# Side-chain requirements of a minibinder for a ring-hydroxylating dioxygenase domain protein

A binding site built largely from loops poses a mixed chemical problem: its hydrophobic side chains must be covered without leaving nearby backbone groups and charges deprived of partners. Such a site was examined on an aromatic-ring-hydroxylating dioxygenase alpha subunit C-terminal domain-containing protein from Rhodobacterales. Every structure and binding outcome described here was computed, not measured.

Target sequence: MLVNSDALFPYPIEPGTRIVPEVTMRFPYRWWLNSELRLTADPEVRAAAFDLICISQDEDPPGTLPTNEEMLARMSGFTLDEWLRLMRRDPSPLHGWELANCGARGIRHYHPVCLRIAQEALSGDATP

Starting 68-residue minibinder: DELASYEIYIAPNPPLYGNPADPDLIQVVARMRSESGRKPYEHSIVVKKDFSEEETEKAVLKRFEELQ

A model of the two together, with the target as the first chain:
Amino acid sequence: MLVNSDALFPYPIEPGTRIVPEVTMRFPYRWWLNSELRLTADPEVRAAAFDLICISQDEDPPGTLPTNEEMLARMSGFTLDEWLRLMRRDPSPLHGWELANCGARGIRHYHPVCLRIAQEALSGDATP
Amino acid sequence: DELASYEIYIAPNPPLYGNPADPDLIQVVARMRSESGRKPYEHSIVVKKDFSEEETEKAVLKRFEELQ
Repeated sequence: MLVNSDALFPYPIEPGTRIVPEVTMRFPYRWWLNSELRLTADPEVRAAAFDLICISQDEDPPGTLPTNEEMLARMSGFTLDEWLRLMRRDPSPLHGWELANCGARGIRHYHPVCLRIAQEALSGDATP
Repeated sequence: DELASYEIYIAPNPPLYGNPADPDLIQVVARMRSESGRKPYEHSIVVKKDFSEEETEKAVLKRFEELQ
């Protein structure tokens, strides 16, 4: 059965919203240090996951990632085969990411922590 | 490991990195679950919007096999 994307979590940042380059993100380091992913993942998986957190902040909408595997591989700096091998690990680089309806940007991955980081950056809570 | 279930979500085809969206296509995202209970695997394809539900499901399963 095919399900319309309206059934997915409605991502709360509007498409076309960008975090200005002057804003640095407030990284929740205590969350990261205590996360299952950081504590248990292979080092290569952990490195890819951290890069993807950062990459997501420069995406449209901020805090999201695409669903296409070739795009994810390219963004993270891997060949497709290397990326797929990492995705078979447990945890994988996308541990904690879920699907969201991003309006005109389509269905994308989002992570609740990346969403919070992006929202803080957009609200002016982040300090240079 | 055997495919246990999948969910298929559809949306209008979105723009891709500055390129305008082809309005004759749709985005298709599948969440695949194995019998082992591993974390769900998601993948996406783009198909013509006039594909039947059966044609869309076949394309999803074909892509899943390609990614194995």

Each mutant was derived from, and compared with, the best design so far, termed the baseline. Mutations were always in the binder.

## 1. Q27L/L67E

Gln27 lay against target Ile107 and hydrogen-bonded to its backbone, while Leu67 touched target Leu84 and made a backbone hydrogen bond to Arg88. Predicted binding was greatly reduced. No reliable pose emerged, possibly because leucine cannot replace the amide's hydrogen bond and glutamate suits a hydrophobic neighbor poorly.

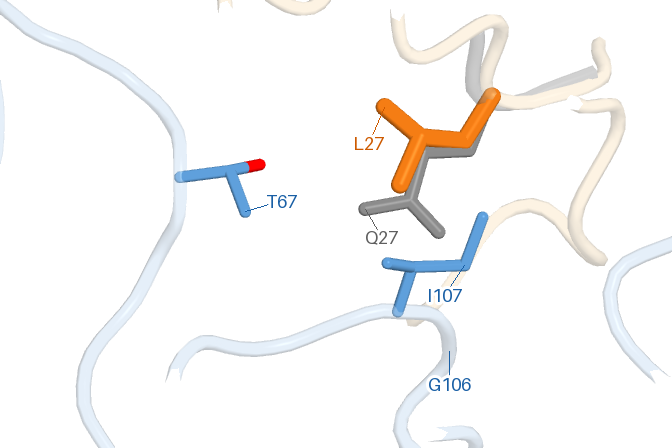
Q27L is overlaid on the earlier pose, with the old side chain gray, the new one orange, and target Thr67, Gly106 and Ile107 blue. These views use one predicted model apiece and draw its polar contacts as dashes; a bond that most other predictions lack is treated as absent in the text.

## 2. R63D/L67V

In the binder's helix, Arg63 formed a salt bridge with target Glu70, and Leu67 met target Leu84 and Arg88. The calculation disfavored this mutant. Asp63 found no lasting partner and Val67 only grazed Arg88, so charge reversal and shorter reach may both have contributed.

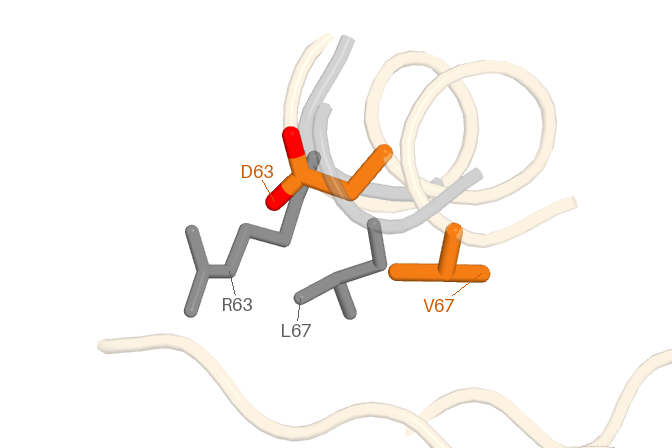
R63D/L67V is shown with the old binder overlaid on the new pose and no target residue near enough to draw.

## 3. I10V/F64W

Ile10, in the first strand, touched target Leu2 and paired with the backbone of Val3 and Ser5; Phe64 had no persistent target contact. Predicted binding improved, and the mutant became the baseline. Val10 preserved the packing and pairing, Trp64 remained unengaged, and binder Arg38 gained a hydrogen bond to the target's Arg88 backbone. These contacts did not reveal which mutation helped.

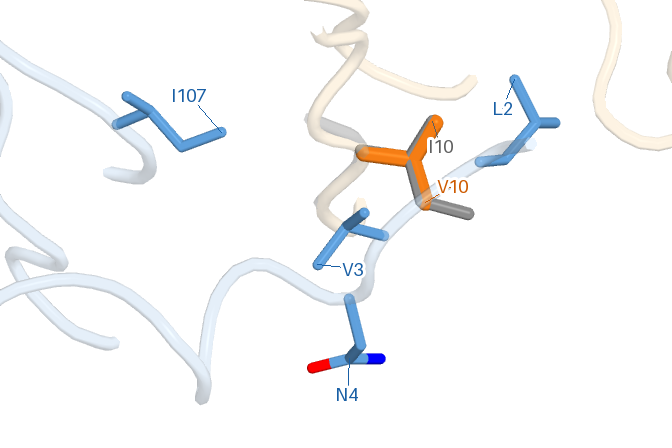
I10V appears beside target Leu2, Val3, Asn4 and Ile107.

## 4. Q27G/E42W

Gln27 engaged target Ile107, and Glu42 rested on target Leu99. The pair was predicted to be very harmful. Trp42 reached target Glu98, Leu99 and His109, but Gly27 made no lasting contact, the pose shifted, and binder Val10 lost its backbone pairing. The added aromatic surface apparently could not compensate.

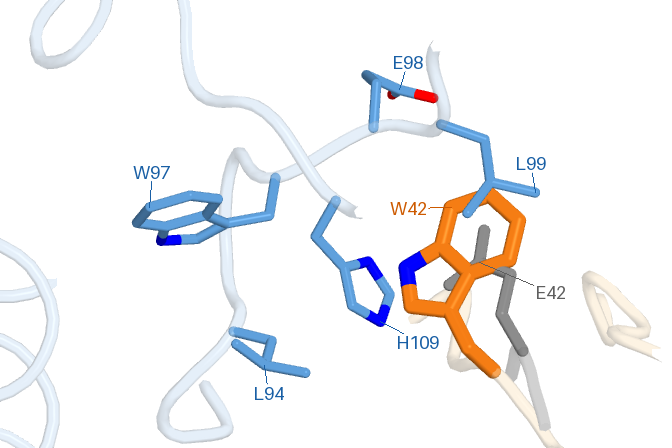
E42W is shown with target Trp97, Glu98, Leu99 and His109.

## 5. V29E/L67R

Val29, in the second strand, sat among target Thr67, Leu99 and Ile107, while binder Leu67 contacted target Glu69, Leu84 and Arg88. This mutant was expected to be a far weaker binder. It could not be placed with confidence, plausibly because burying a carboxylate in a largely nonpolar patch is costly, although Arg67 may have contributed.

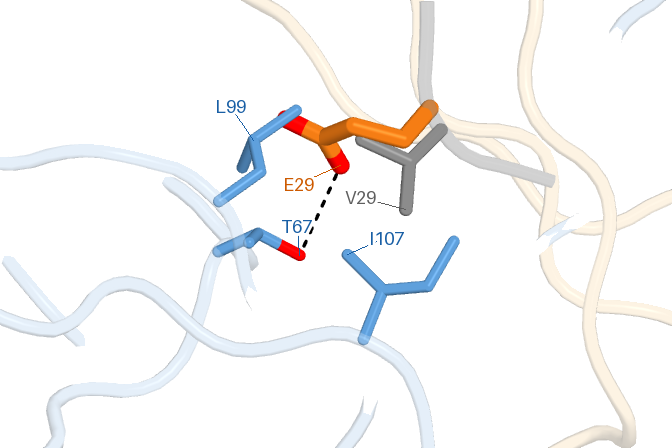
V29E appears among target Thr67, Leu99 and Ile107.

## 6. L16E/R63Q

Loop residue Leu16 touched target Met71, and Arg63 now only brushed target Glu69 and Glu70. Predicted binding was much weaker. Neither replacement held a contact. Adding negative charge and removing positive charge probably suited this acidic stretch of the target poorly.

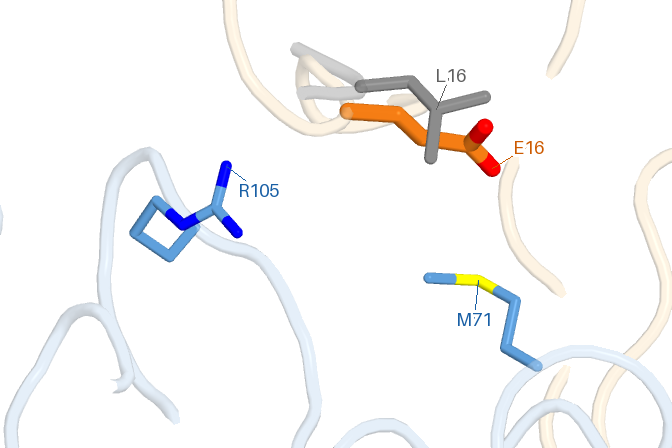
L16E is shown with target Met71 and Arg105.

## 7. K39D/S44Q

Loop residue Lys39 leaned on target His95; Ser44, in the third strand, hydrogen-bonded to target Thr67 and Asn68. The calculation favored the mutant, and both mutations were carried forward. Asp39 gained a hydrogen bond to His95 despite the nearby like charge of target Asp90, while Gln44 bonded to Thr67 and lay against Asn68. The new histidine bond may have outweighed the repulsion, though neither mutation was tested alone.

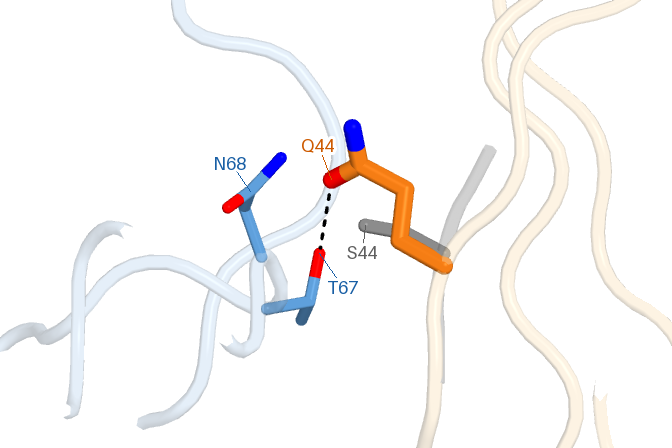
S44Q appears beside target Thr67 and Asn68.

## 8. V29I/E53Q

Val29 occupied the patch around target Leu99, and helix residue Glu53 touched target Met1 and Leu2, hydrogen-bonding to their backbone. Predicted binding fell sharply. Ile29 only grazed target Thr67, Gln53 disengaged, and binder Val10 lost its pairing. The patch may lack room for another carbon, and the target's amino terminus may prefer a carboxylate to an amide.

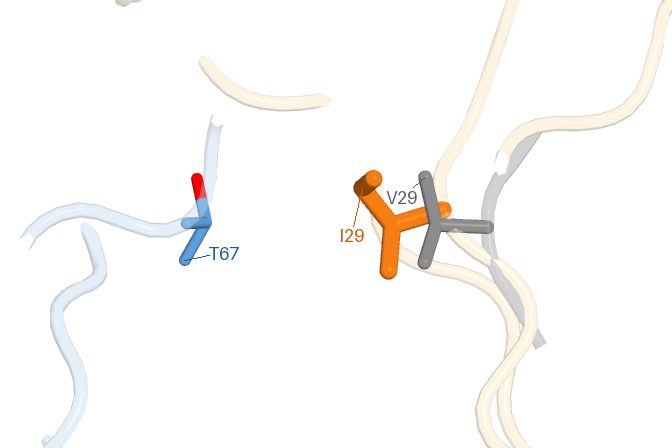
V29I is shown near target Thr67, with the old binder overlaid on the new pose.

## 9. D39E/Y41P

Asp39 engaged target His95, while Tyr41 hydrogen-bonded to target Glu69 and touched Met87. The mutant was strongly disfavored by the calculation. Glu39 kept the histidine bond, but Pro41 had no partner, and binder Arg38 lost hydrogen bonds to the target backbone. Proline, lacking both the phenol and a backbone NH, may have distorted the third strand.

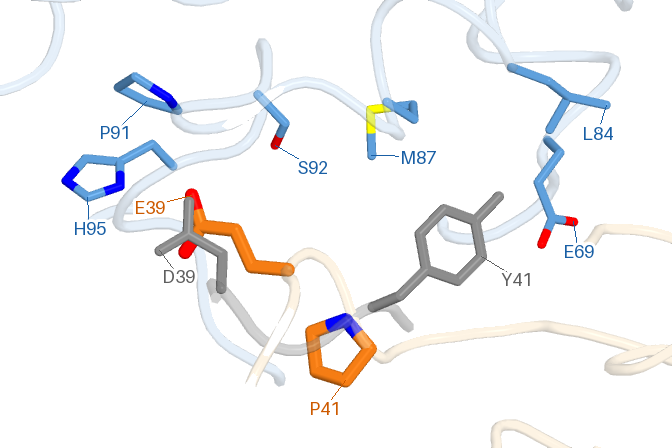
D39E/Y41P appears with target Glu69, Met87 and His95.

## 10. Y9F/H43F

Tyr9 nestled among target Val3, Leu8 and Leu99, whereas His43 scarcely reached target Thr67 and Glu69. The pair was predicted to be helpful and entered the baseline. Both phenylalanines retained their predecessors' contacts, while binder Gln44 gained backbone pairing with Thr67 and Tyr41 settled against Glu69. The benefit may therefore have been indirect.

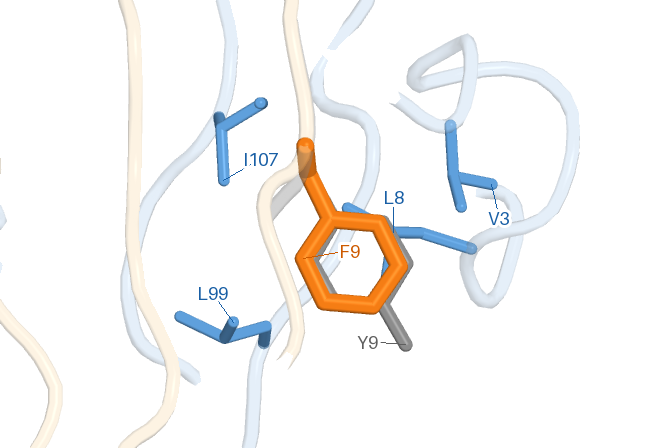
Y9F is shown among target Val3, Leu8, Leu99 and Ile107.

## 11. D39K/Q44T

Asp39 hydrogen-bonded to target His95, and Gln44 to target Thr67. Predicted binding was greatly reduced. Lys39 still touched His95 but bonded instead to the target's Trp97 backbone, and Thr44 kept its packing without hydrogen bonds. Losing the original polar contacts was a likely cause.

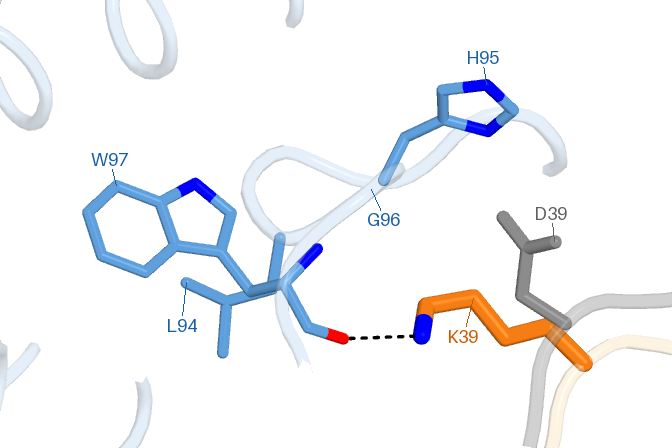
D39K appears beside target Leu94, His95, Gly96 and Trp97.

## 12. V29M/F43H

Val29 contacted target Thr67, Leu99 and Ile107; Phe43 lay at the interface margin by target Thr67 and Glu69. The calculation strongly disfavored the mutant. His43 gained a hydrogen bond to Glu69, but Met29 lost Ile107, and binder Pro14 left target Arg105 and Gly106. Again a larger residue seemed to fit position 29 poorly, although reverting position 43 may also have mattered.

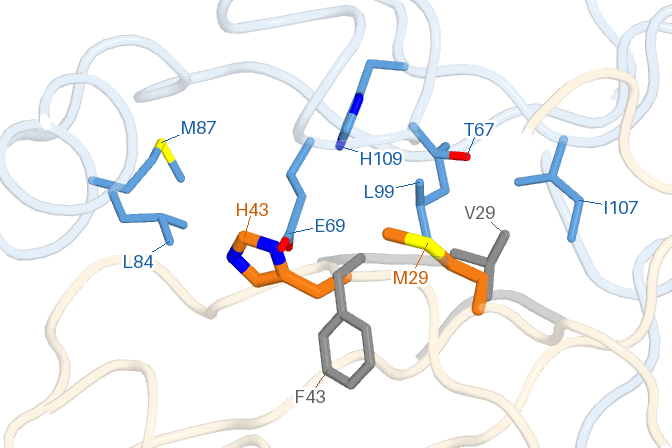
V29M/F43H is shown with target Thr67, Glu69, Leu99 and Ile107.

## 13. F9H/Y41I

Phe9 covered target Val3, Leu8 and Leu99, and Tyr41 bridged target Glu69 and Met87. A weaker binder was predicted. His9 retained only Leu8, and Ile41 merely brushed Met87, suggesting that one or both positions needed a large aromatic ring.

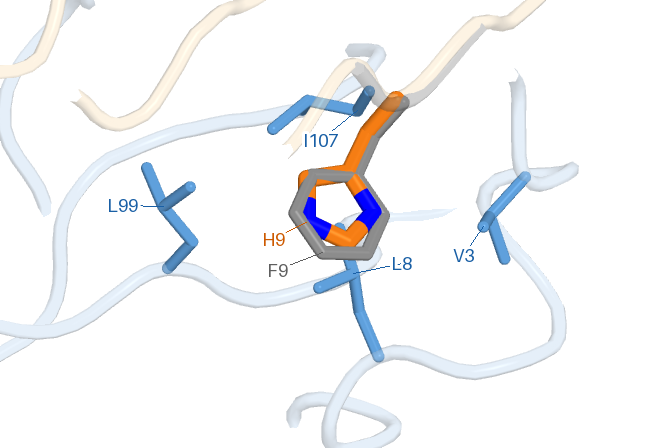
F9H appears among target Val3, Leu8, Leu99 and Ile107.

## 14. F43L/E53R

Phe43 skimmed target Thr67 and Glu69, while Glu53 held target Met1 and Leu2. Predicted binding was reduced. Leu43 stayed peripheral, and Arg53 touched Leu2 without the backbone hydrogen bonds, presumably because arginine cannot act as an acceptor as glutamate does.

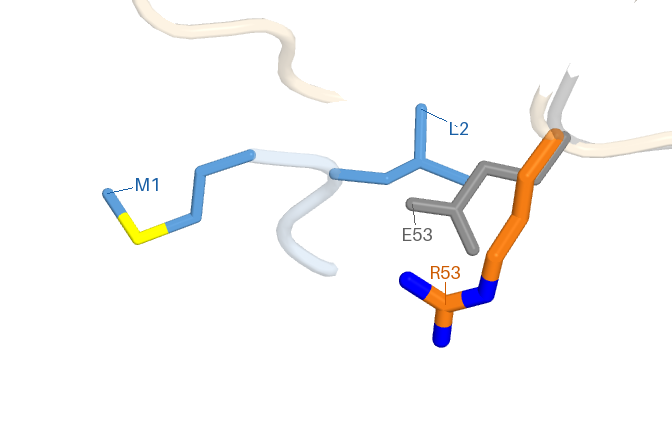
E53R is shown beside target Met1 and Leu2.

## 15. F9Y/E42Y

Phe9 lay against target Val3, Leu8 and Leu99, the last shared with binder Glu42. Predicted binding was essentially unchanged, and the baseline was retained. Tyr9 kept the same partners and Tyr42 added target His109, although binder Gln44 lost its backbone pairing. Position 9 thus appeared to accept either ring.

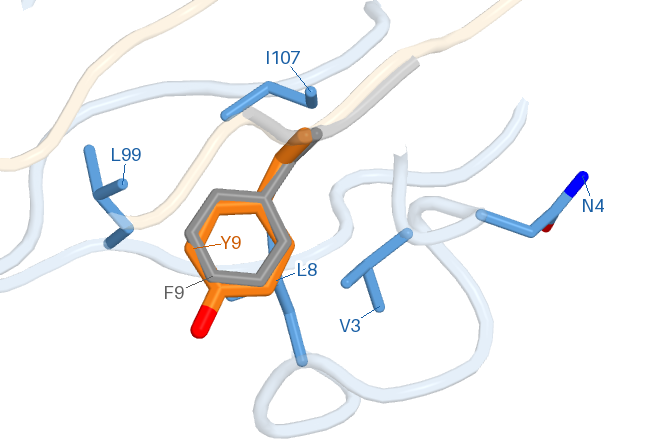
F9Y appears with target Val3, Asn4, Leu8, Leu99 and Ile107.

## 16. F43I/E53L

Phe43 made only glancing contact with target Thr67 and Glu69, whereas Glu53 bonded to the target's first two residues. This mutant was expected to be a much weaker binder. Ile43 remained marginal, Leu53 lost contact, and binder Tyr41 released target Glu69. As with glutamine and arginine, the missing carboxylate at position 53 offered a plausible explanation.

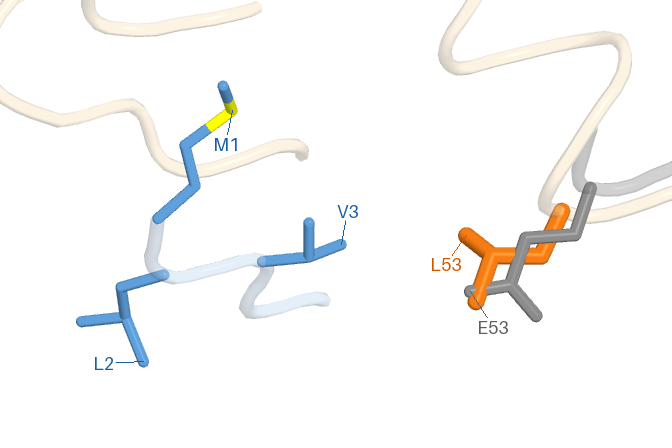
E53L is shown near target Met1, Leu2 and Val3.

## 17. R31K/Q44S

Arg31 lightly touched target Leu8 and Leu99, and Gln44 engaged target Thr67 and Asn68. The mutations were predicted to be harmless, but were not carried forward. Lys31 stayed marginal, while Ser44 kept the backbone pairing and hydrogen-bonded to both Thr67 and Asn68. Serine's apparent adequacy hinted that Asp39 mattered more in mutant 7.

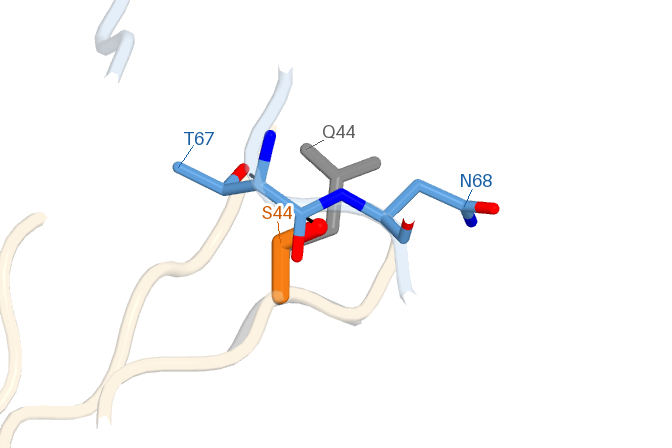
Q44S appears beside target Thr67 and Asn68.

## What the predictions favored

The best design was mutant 10, carrying Y9F/I10V/K39D/H43F/S44Q/F64W. Its interface was modelled with confidence, and its predicted binding was far stronger than that of the starting design.

Final sequence: DELASYEIFVAPNPPLYGNPADPDLIQVVARMRSESGRDPYEFQIVVKKDFSEEETEKAVLKRWEELQ

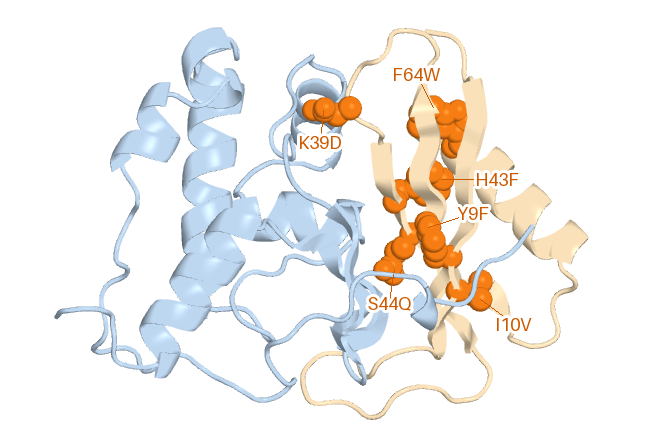
The final complex is shown with the target pale blue, the binder pale orange, and side chains differing from the start as orange spheres.

Because mutations came in pairs, the preferences of single positions remained inferences. The predictions favored a first strand paired with the target's Val3 and Ser5 backbone through binder positions 8 and 10. Beside it, phenylalanine or tyrosine at 9 and a compact valine at 29 covered the hydrophobic surface around target Leu99, and Leu67 covered target Leu84.

Around this center, the favored designs matched polar groups closely: Gln27 to the target's Ile107 backbone, Asp39 to target His95, Tyr41 to target Glu69, glutamine or serine at 44 to target Thr67, Glu53 to the target's amino terminus, and Arg63 to target Glu70. The changes to avoid, by the same calculations, were larger or charged residues at 29, proline at 41, acidic residues at 16 or 63, and loss of the amide at 27, the leucine at 67 or the carboxylate at 53.